# Fitting a nanobody to a haloacid dehalogenase

How can a protein loop reach a patch of aromatic side chains when the way in is lined with charged and polar groups? Covering the rings sheds water from a greasy surface, but any polar group buried along the way needs a new hydrogen-bond partner. That was the problem at this site on a type II haloacid dehalogenase from Pseudomonadota.

The target's sequence was: MVTRRAQRSYCQIAARRLQFQVRAEERRKESELKIKAISFDCYGTLIDWESGIAEELSAWARRCDKQLDRAELLAAFGDAEPRVQSAHPEMAYPDVLAEVARRIGRRFDLPVTDADAASFGASIARWPPFPDTTSALSRLRQRYRLAVLSNIDRKSFAATREALGVEFDLVCTAEEIGSYKPDPRNFRFLLARLAELGIEQGELLHAAQSLFHDIEPARAQGIRTAWVDRYAGAAAGAARAPQGRIEADIRVSSLDELVESLR

The starting binder, a nanobody, was: EVQLVESGGGLVQPGGSLRLSCAASGFTIDDYLMHWVRQAPGKGLEWIGRIAPGGYTDYAPSLKSLVTISRDNSKNTLYLQMNSLRAEDTATYYCVRVLIGPFSAIPDHWGQGTTVTVSS

This is the structural model for those sequences.
């Protein structure tokens, strides 16, 4: 015959097992939330900004009777951009580019007028999409709400939007937010705006090329991630920090591959 | 002048623990993104993890349960705590300062490295 103490202990064990089963079911349901929205980094993911930068700088060097190769120009850009932004954290991105142009001109003995610097700042509008961008976005738009989270000003993105040829349900720029990725404020802002559209954090996939600006801070916010490694198998572009293996929920090398992986 | 000086390496037995230090001068360490990177003999560079200005840390998935990055702002020093060391952790360990701009990132300063040898 089982004692009253043994009966009470068994009931407590059974109650704890039920509570554990309920919590496990809640976790499975949360992890199984269907993706309803995809947010994108723009420059480096949708727009081939390195080719845009290299073409602008190369044309400028040629007008000054110098030939500098793509690797030299991108390395100079990658060295200058972070230093300008660090020294002027409030500076709008076209002005960052204008100052970068001045630093590159000094580095390579290229004459730089204020008009040259401003022209480089304005070049954002001429940076081309990757070949697959528009068609991939058009296909994704059929199934998902689309958003942008970009380290750019509003005016420059408006010009880029025309080149992309796809409407976004939400556009979040660094100018609007008041900070640049990877500052956690940027993804928090994105999540707050998506919540206004009825999109929960578990229903969001963030797609981006940059591990440092996008994948890592998105993961820190619990957002599912797609790493779009546009530069797999290519020489390094602008200088990059050392990389390890980074966990992302999806790993692809193009937006076409992202579309296929989401079928 | 920006300088990074790693220390704390040496010979340790498998299963042991070790804490590496990186003393920074010429800048304030909590204003920058800082990485730990290692290079095993005859191998390429391997990223271990990072600590951001706000204190957020992230690690290579294979090392996440084995390492911890921290800093002491009063000493301007970065730390790497390593546990359950294995022979495959034998490497030269570097701390790296990284500048992140809106679109780009650059490892602009490296320390000289400190060597860890895991052997019985």
């Amino acid at each position: 015959m089982v004692t009253r103490r043994a009966q009470r202990s068994y009931c407590q064990i059974a109650a704890r097992r039920l509570q554990f089963q309920v919590r496990a079911e809640e976790r499975r349901k949360e992890s199984e939330l269907k993706i309803k929205a995809i947010s994108f980094d723009c420059y480096g993911t949708l727009i081939d900004w390195e080719s845009g930068i290299a073409e602008e700088l190369s044309a400028w060097a040629r007008r000054c009777d110098k030939q500098l190769d793509r690797a030299e120009l991108l390395a100079a850009f990658g060295d200058a951009e972070p230093r300008v932004q660090s020294a002027h954290p409030e500076m709008a991105y076209p002005d960052v580019l204008a100052e970068v142009a001045r630093r590159i001109g000094r580095r390579f003995d290229l004459p730089v007028t204020d008009a040259d610097a401003a022209s480089f700042g304005a070049s954002i509008a001429r940076w081309p999409p990757f070949p697959d961008t528009t068609s991939a976005l058009s296909r994704l738009r059929q199934r998902y709400r689309l958003a942008v989270l970009s380290n750019i000003d509003r005016k420059s993105f408006a010009a880029t939007r025309e080149a992309l040829g796809v409407e976004f349900d939400l556009v979040c720029t660094a100018e609007e937010i008041g900070s640049y990725k990877p500052d956690p404020r940027n993804f928090r802002f994105l999540l707050a705006r998506l919540a206004e559209l009825g999109i929960e954090q578990g229903e969001l996939l963030h797609a981006a090329q940059s591990l440092f600006h996008d994948i890592e801070p998105a993961r820190a916010q619990g957002i599912r991630t797609a790493w779009v490694d546009r530069y797999a198998g290519a020489a390094a572009g602008a200088a990059r920090a050392p990389q390890g293996r980074i966990e992302a929920d999806i790993r692809v090398s193009s937006l076409d591959e992202l579309v296929e992986s989401l079928r | 002048e920006v300088q990074l000086v790693e220390s704390g390496g040496g010979l340790v037995q498998p299963g042991g623990s070790l804490r590496l230090s990186c003393a920074a001068s010429g800048f304030t360490i909590d204003d920058y993104l800082m990485h730990w990177v290692r290079q095993a003999p005859g191998k390429g560079l391997e990223w271990i993890g990072r600590i951001a200005p706000g204190g957020y840390t992230d690690y290579a998935p294979s090392l996440k349960s084995l390492v911890t990055i921290s800093r002491d702002n009063s000493k301007n020093t970065l730390y790497l705590q390593m546990n359950s060391l294995r022979a495959e952790d034998t490497a030269t360990y570097y701390c790296v300062r990284v500048l992140i701009g809106p679109f780009s990132a650059i490892p602009d300063h490296w320390g000289q490295g400190t060597t860890v040898t895991v052997s019985s």

Every structure and binding outcome here was computed, and none was measured. Numbering runs sequentially along each chain, with no antibody scheme. A script chose the edits, always on the binder, and the residues they touched always belong to the target.

## CDR3 and the aromatic pocket

At the start, the binder's CDR3 loop reached past target E81 into a pocket formed by Y43, W49, Y93 and W127. The first candidate carried I100→V, P102→M and I106→V. Binder I100 had rested on target P182 and H213, and I106 on D79 and P82. P102 had touched E81, Q85, Y93 and Y180, with a backbone hydrogen bond to N151.

If tested, this candidate was expected to come out ahead of the start, and all three edits were kept. M102 lay against target Y93, N151 and I152, and its backbone bonded to E81 and Q85. V100 only grazed P82, while V106 added R83. Unlike proline, methionine has a backbone NH to donate, which may have helped, though no edit was isolated.

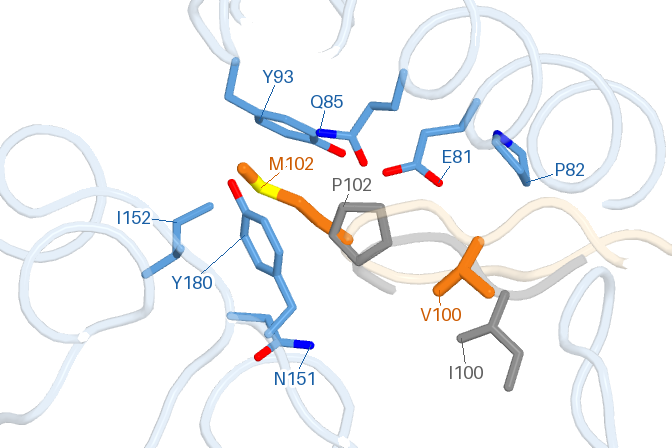
P102→M and I100→V, with old side chains gray, new ones orange, and target residues including E81, Q85, Y93 and I152 blue. Only one of the repeated predictions is pictured each time, with dashes for its possible hydrogen bonds; the text counts only contacts that most of the models share.

Next came F103→L and A105→E. Binder F103 had sat among target Y43, W49, Y93 and W127, and A105 had bonded backbone to backbone with A239. This variant showed better predicted binding and became the best design so far. The binder shifted, and L103 exchanged Y43 for F77 while keeping its backbone bond to E81. E105 merely brushed G78, P82 and A241. Perhaps the smaller leucine let the loop settle more comfortably, but either edit could have contributed.

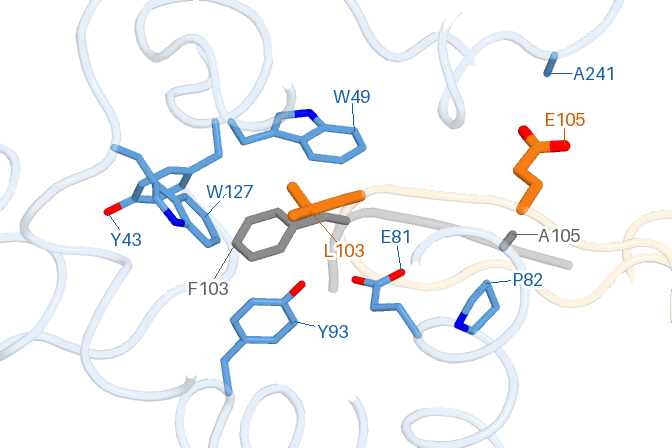
F103→L and A105→E, with target Y43, W49, Y93, W127 and A241.

The following candidate paired L99→P with V106→L. Both old residues had leaned on one target helix, L99 at P82, R83 and S86, and V106 at D79, P82 and R83. The predicted effect was strongly unfavorable, and the pair was dropped. The binder moved, leaving P99 on target G78 and L106 on E50 and L74, and M102 lost its bond to E81. The old pair probably braced the loop against that helix.

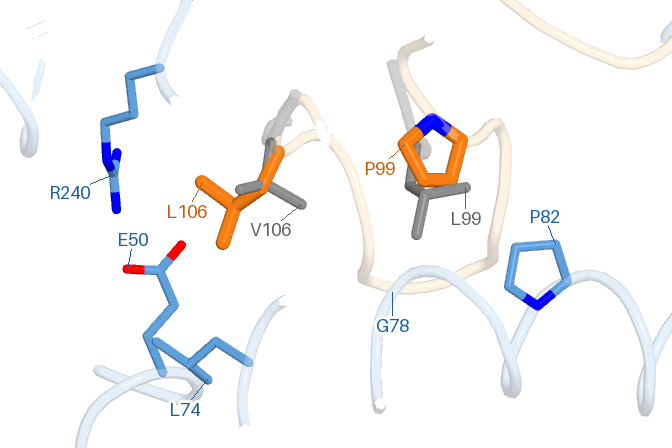
V106→L and L99→P, with the old binder laid onto the new placement, near target E50, L74, G78 and P82.

Then came V100→E and M102→P. Binder V100 by now rested on target F212, while M102 touched Y43, Y93, N151 and I152 and bonded to E81 and Q85. In a test, this candidate was expected to fall far behind the best design so far, so it was set aside. The binder docked differently, with E100 against target M1 and P102 among the rings that L103 had occupied. A charge beside F212 and the loss of a backbone donor were both plausible causes.

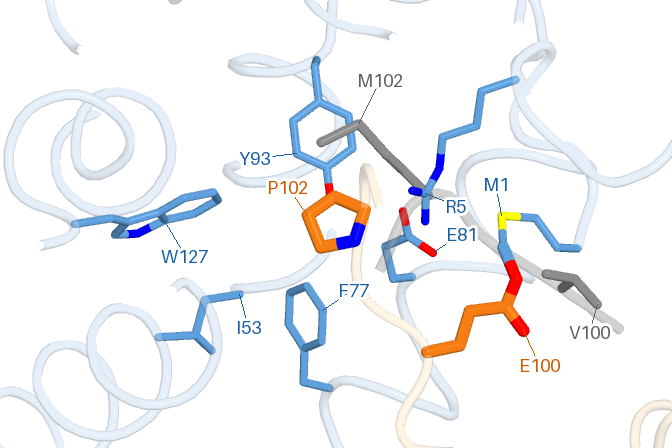
M102→P and V100→E, with target M1, I53, F77, Y93 and W127.

Another candidate combined G101→Y and L103→F. Binder G101 had made a backbone hydrogen bond to target H213, and L103 had nestled among W49, F77, Y93 and W127. The variant showed much poorer predicted binding and was not kept. In a different binding arrangement, Y101 retained the H213 bond but spread across W49, F77, G78, E81 and P82, while F103 lost the backbone bond to E81. Two added rings may have been more than the original fit could hold.

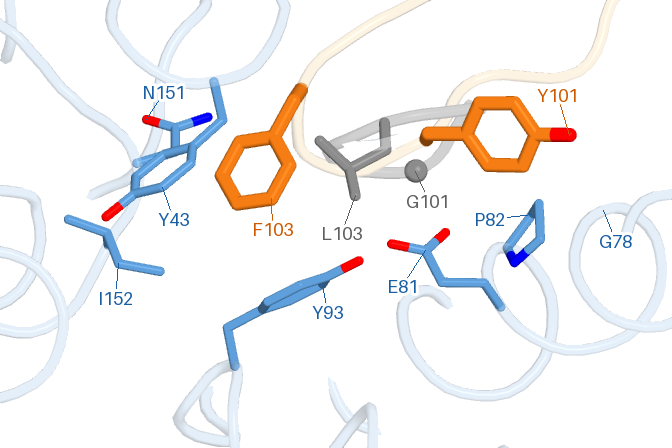
L103→F and G101→Y, with target Y43, G78, E81, P82 and Y93.

D31→G and G101→E changed a CDR1 residue with no lasting target contact, along with the same glycine beside target H213. The computed effect was very unfavorable, and both were discarded. The binder could not be placed reliably, so there were no new contacts to interpret. A carboxylate close to target E81 might have been repelled, but that was conjecture.

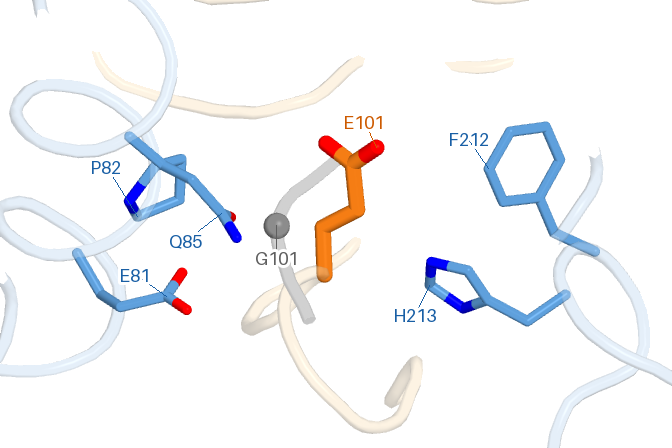
G101→E, with target E81, P82, Q85, F212 and H213.

## CDR2 and the rim

Away from the pocket, one candidate carried G54→S and Y59→D. Binder G54 had no consistent partner, and Y59 only skimmed target G244 and R245. If tested, it was expected to come out about level with the best design so far, which stayed in place. S54 found no partner either, and D59 skimmed the same residues, so the interface apparently changed little.

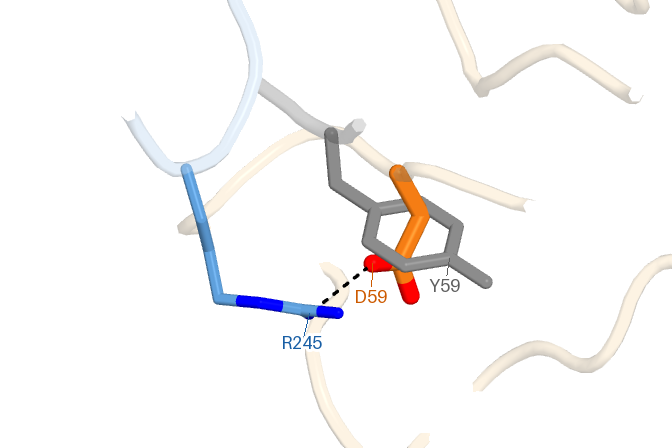
Y59→D, with target R245.

G54→S then appeared with Y56→K, replacing a tyrosine that had lain against target E216. This variant showed far poorer modelled binding and was dropped. The binder slid, K56 hardly reached E216, and binder D58 came close to that like-charged glutamate. S54 again had no steady partner, making the lysine the likelier cause. Putting a positive charge near an acid had not produced a salt bridge.

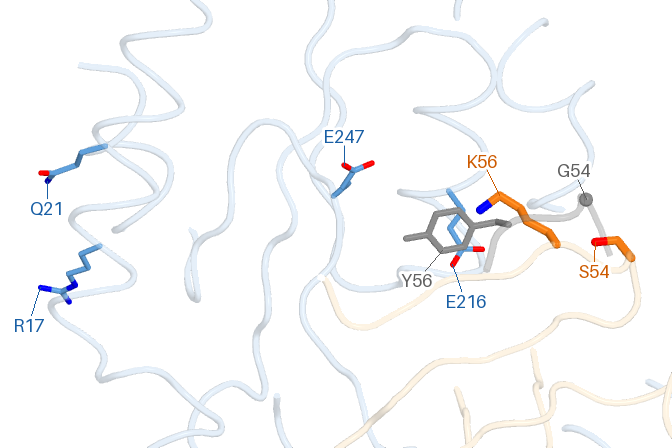
Y56→K and G54→S, with target R17, Q21, E216 and E247.

## The pocket and its flanking helix

The next candidate joined G54→S with M102→H and V106→T. Binder G54 had been free of contacts, M102 had reached target Y43, Y93, N151 and I152, and V106 had covered D79, P82 and R83. The predicted effect was strongly unfavorable, and nothing was retained. In the shifted complex, H102 kept the backbone bonds and added a side-chain bond to Q85, but lost Y43 and I152. T106 touched only G78. The added polar contacts, including a salt bridge from binder D108 to target R83, apparently could not replace the lost packing.

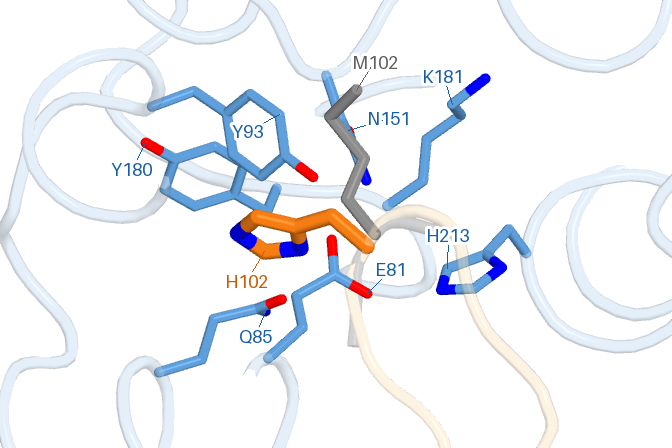
M102→H, with target E81, Q85, Y93, N151 and Y180.

M102→P, L103→F and V106→I restored three starting residues, replacing the pocket's two occupants and the valine on target D79, P82 and R83. A test was expected to put this candidate far behind the best design so far, and it was abandoned. No dependable arrangement emerged, so contacts could not explain the result. It suggested that at least one of these three positions mattered to the earlier gains.

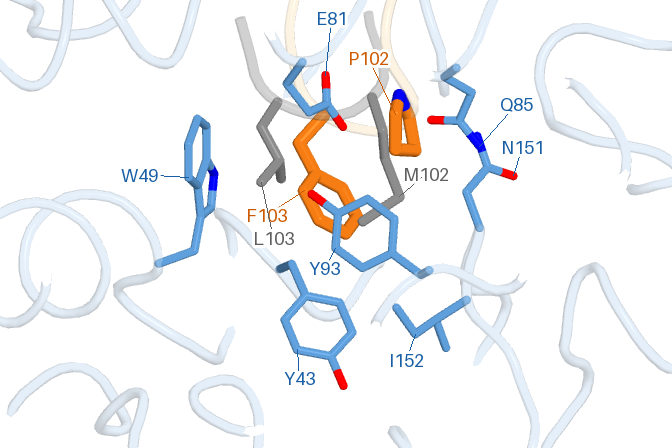
L103→F and M102→P, with target Y43, W49, E81, Q85 and Y93.

Then came S104→R and V106→W. Binder S104 had touched target G78 and bonded to E81 through both backbone and hydroxyl, with V106 on the helix nearby. The variant showed much weaker predicted binding and was not carried forward. As the binder shifted, R104 formed a salt bridge with target E50, and W106 moved onto W49, F77, G78 and P82. Positions 103 and 104 both lost their bonds to E81, so the bulky replacements probably pulled the loop off that anchor.

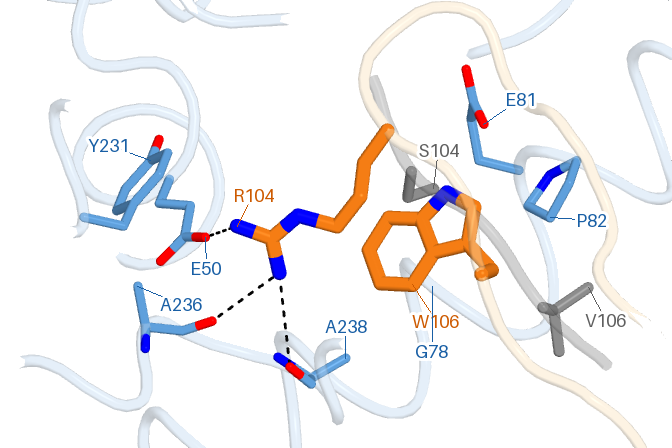
S104→R and V106→W, with target E50, G78, E81 and P82.

L103→V and V106→H altered the leucine among the target's rings and, again, the valine on its helix. The modelled effect was very unfavorable, and both edits were dropped. V103 still reached W49 and F77 but lost Y93 and W127, while H106 slipped to G78 and D79. The shift also brought binder R97 near target R83, a like charge. Valine may have been too short to span the pocket, and histidine a poor match for the helix.

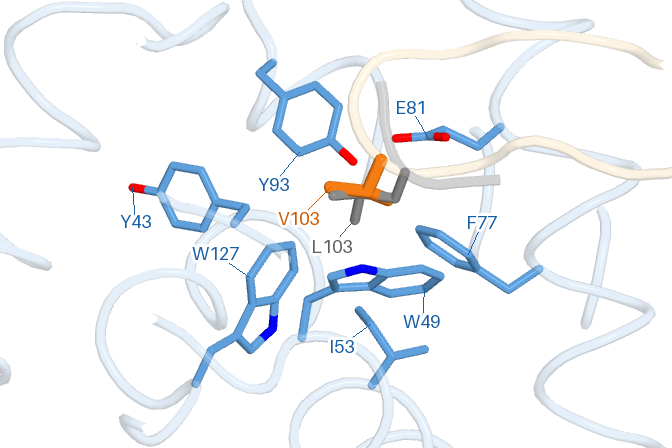
L103→V, with target W49, F77, E81, Y93 and W127.

The same two residues, with the same partners, were then edited as L103→I and V106→W. If tested, this candidate was predicted to trail the best design so far by a wide margin, so it was set aside. I103 kept target W49, F77 and W127 but missed Y93. W106 lay on A75, G78 and D79, hydrogen-bonding to D79, and the binder shifted again. Leucine's shape may have mattered, although leaving P82 and R83 could equally have explained the loss.

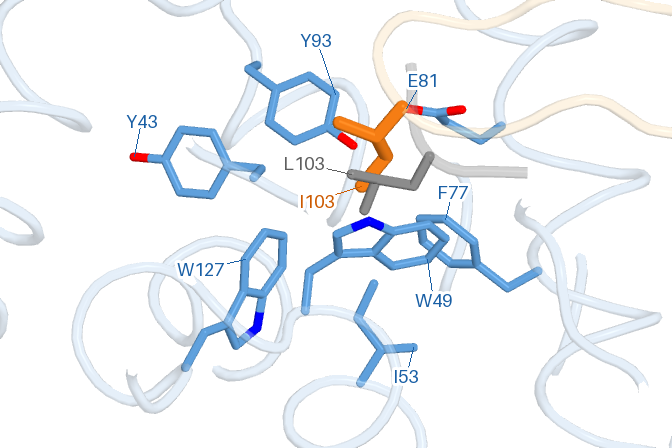
L103→I, with target W49, F77, Y93 and W127.

## The E216 helix and the pocket entrance

In CDR2, a candidate carried A52→S and G54→L. Binder A52 had only grazed target E216, and G54 had no regular contact. This variant showed better predicted binding and became the best design so far. S52 hydrogen-bonded to E216, L54 settled against E216 and P217, and binder Y56 gained contact with target R219. Together, the edits seemed to put idle positions to work without disturbing CDR3.

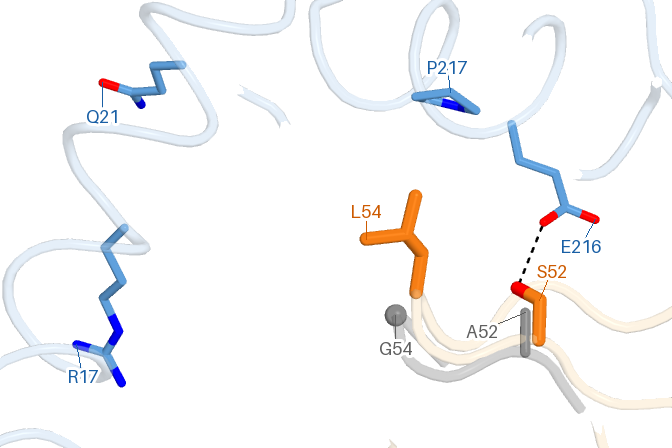
G54→L and A52→S, with target E216 and P217.

Next were Y56→W, M102→W and S104→P. Binder Y56 had rested on target E216 and R219 and bonded to the backbone of A220. M102 had occupied the pocket, and S104 had held E81. The predicted effect was strongly unfavorable, and none was kept. With no trustworthy placement of the binder, the cause stayed uncertain, though proline offers neither serine's hydroxyl nor its backbone NH, and the tryptophans needed extra room.

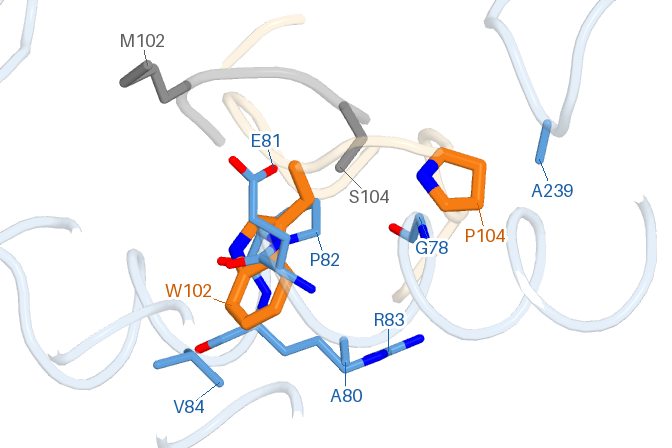
M102→W and S104→P, with the variant laid onto the earlier design's placement, near target G78, E81, P82 and R83.

Another candidate paired V100→H with M102→Y, replacing the valine on target F212 and the methionine against Y43, Y93, N151 and I152. In a test, it was expected to come out behind the best design so far, and it was dropped. H100 touched both F212 and H213. Y102 preserved the backbone bonds and added a hydrogen bond to S150, but lost I152. These contacts did not clearly explain the decline, though burying more polar groups may have carried a cost.

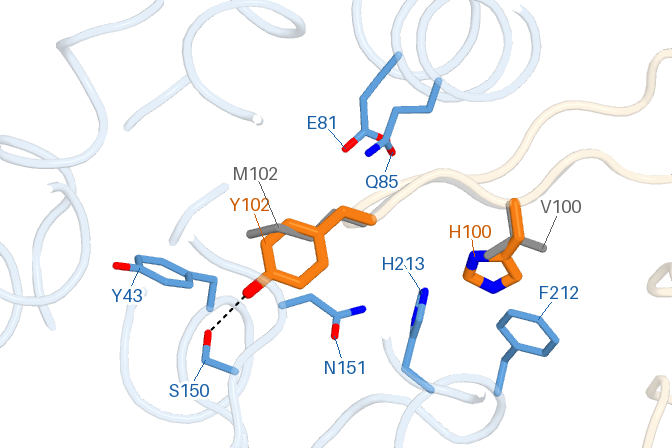
M102→Y and V100→H, with target Y43, S150, N151, F212 and H213.

Y56→R and G101→A replaced the tyrosine on target E216, R219 and A220 and the glycine bonded to H213. The variant showed poorer computed binding and was not adopted. R56 lost the A220 bond and sat near the positive R219. A101 kept the H213 bond and pressed on E81, P82 and Q85, while the binder shifted and M102 lost its bond to E81. Charge repulsion, crowding by the new methyl group, or both could have been responsible.

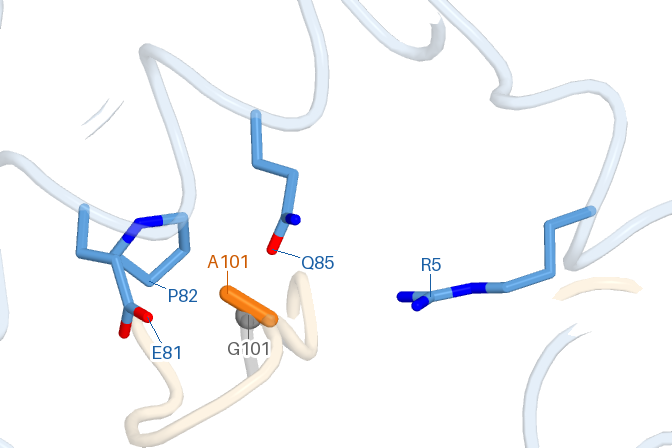
G101→A, with target E81, P82 and Q85.

## The whole interface

The best design overall carried A52→S, G54→L, I100→V, P102→M, F103→L, A105→E and I106→V. It was predicted to bind far better than the start, with a confidently modelled interface.

Its sequence was: EVQLVESGGGLVQPGGSLRLSCAASGFTIDDYLMHWVRQAPGKGLEWIGRISPLGYTDYAPSLKSLVTISRDNSKNTLYLQMNSLRAEDTATYYCVRVLVGMLSEVPDHWGQGTTVTVSS

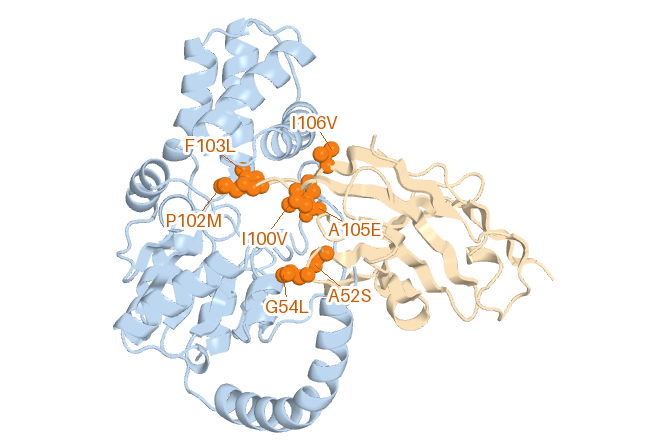
The whole final complex, with the target pale blue, the binder pale orange, and side chains that differ from the start as orange spheres.

What did this target want? Because edits came in groups, preferences at single positions remained inferences. In the pocket, the predictions favored flexible, nonaromatic hydrophobic side chains, binder M102 and L103. At the entrance, they favored glycine at 101, a backbone able to bond to target E81 from 102 through 104, and serine's hydroxyl at 104. Aliphatic L99 and V106 braced the binder around target P82, and V100 covered F212.

On the rim, the predictions favored neutral partners for target E216: a small hydrogen-bond donor at binder 52, leucine at 54 and tyrosine at 56. Binder W47 and D58 held the target loop from P242 to R245. The predictions ran against candidates with positive charge at 56, proline at 99, 102 or 104, a side chain at 101, rings at 102 or 103, or a larger or more polar residue at 106, even when those candidates gained a hydrogen bond or salt bridge.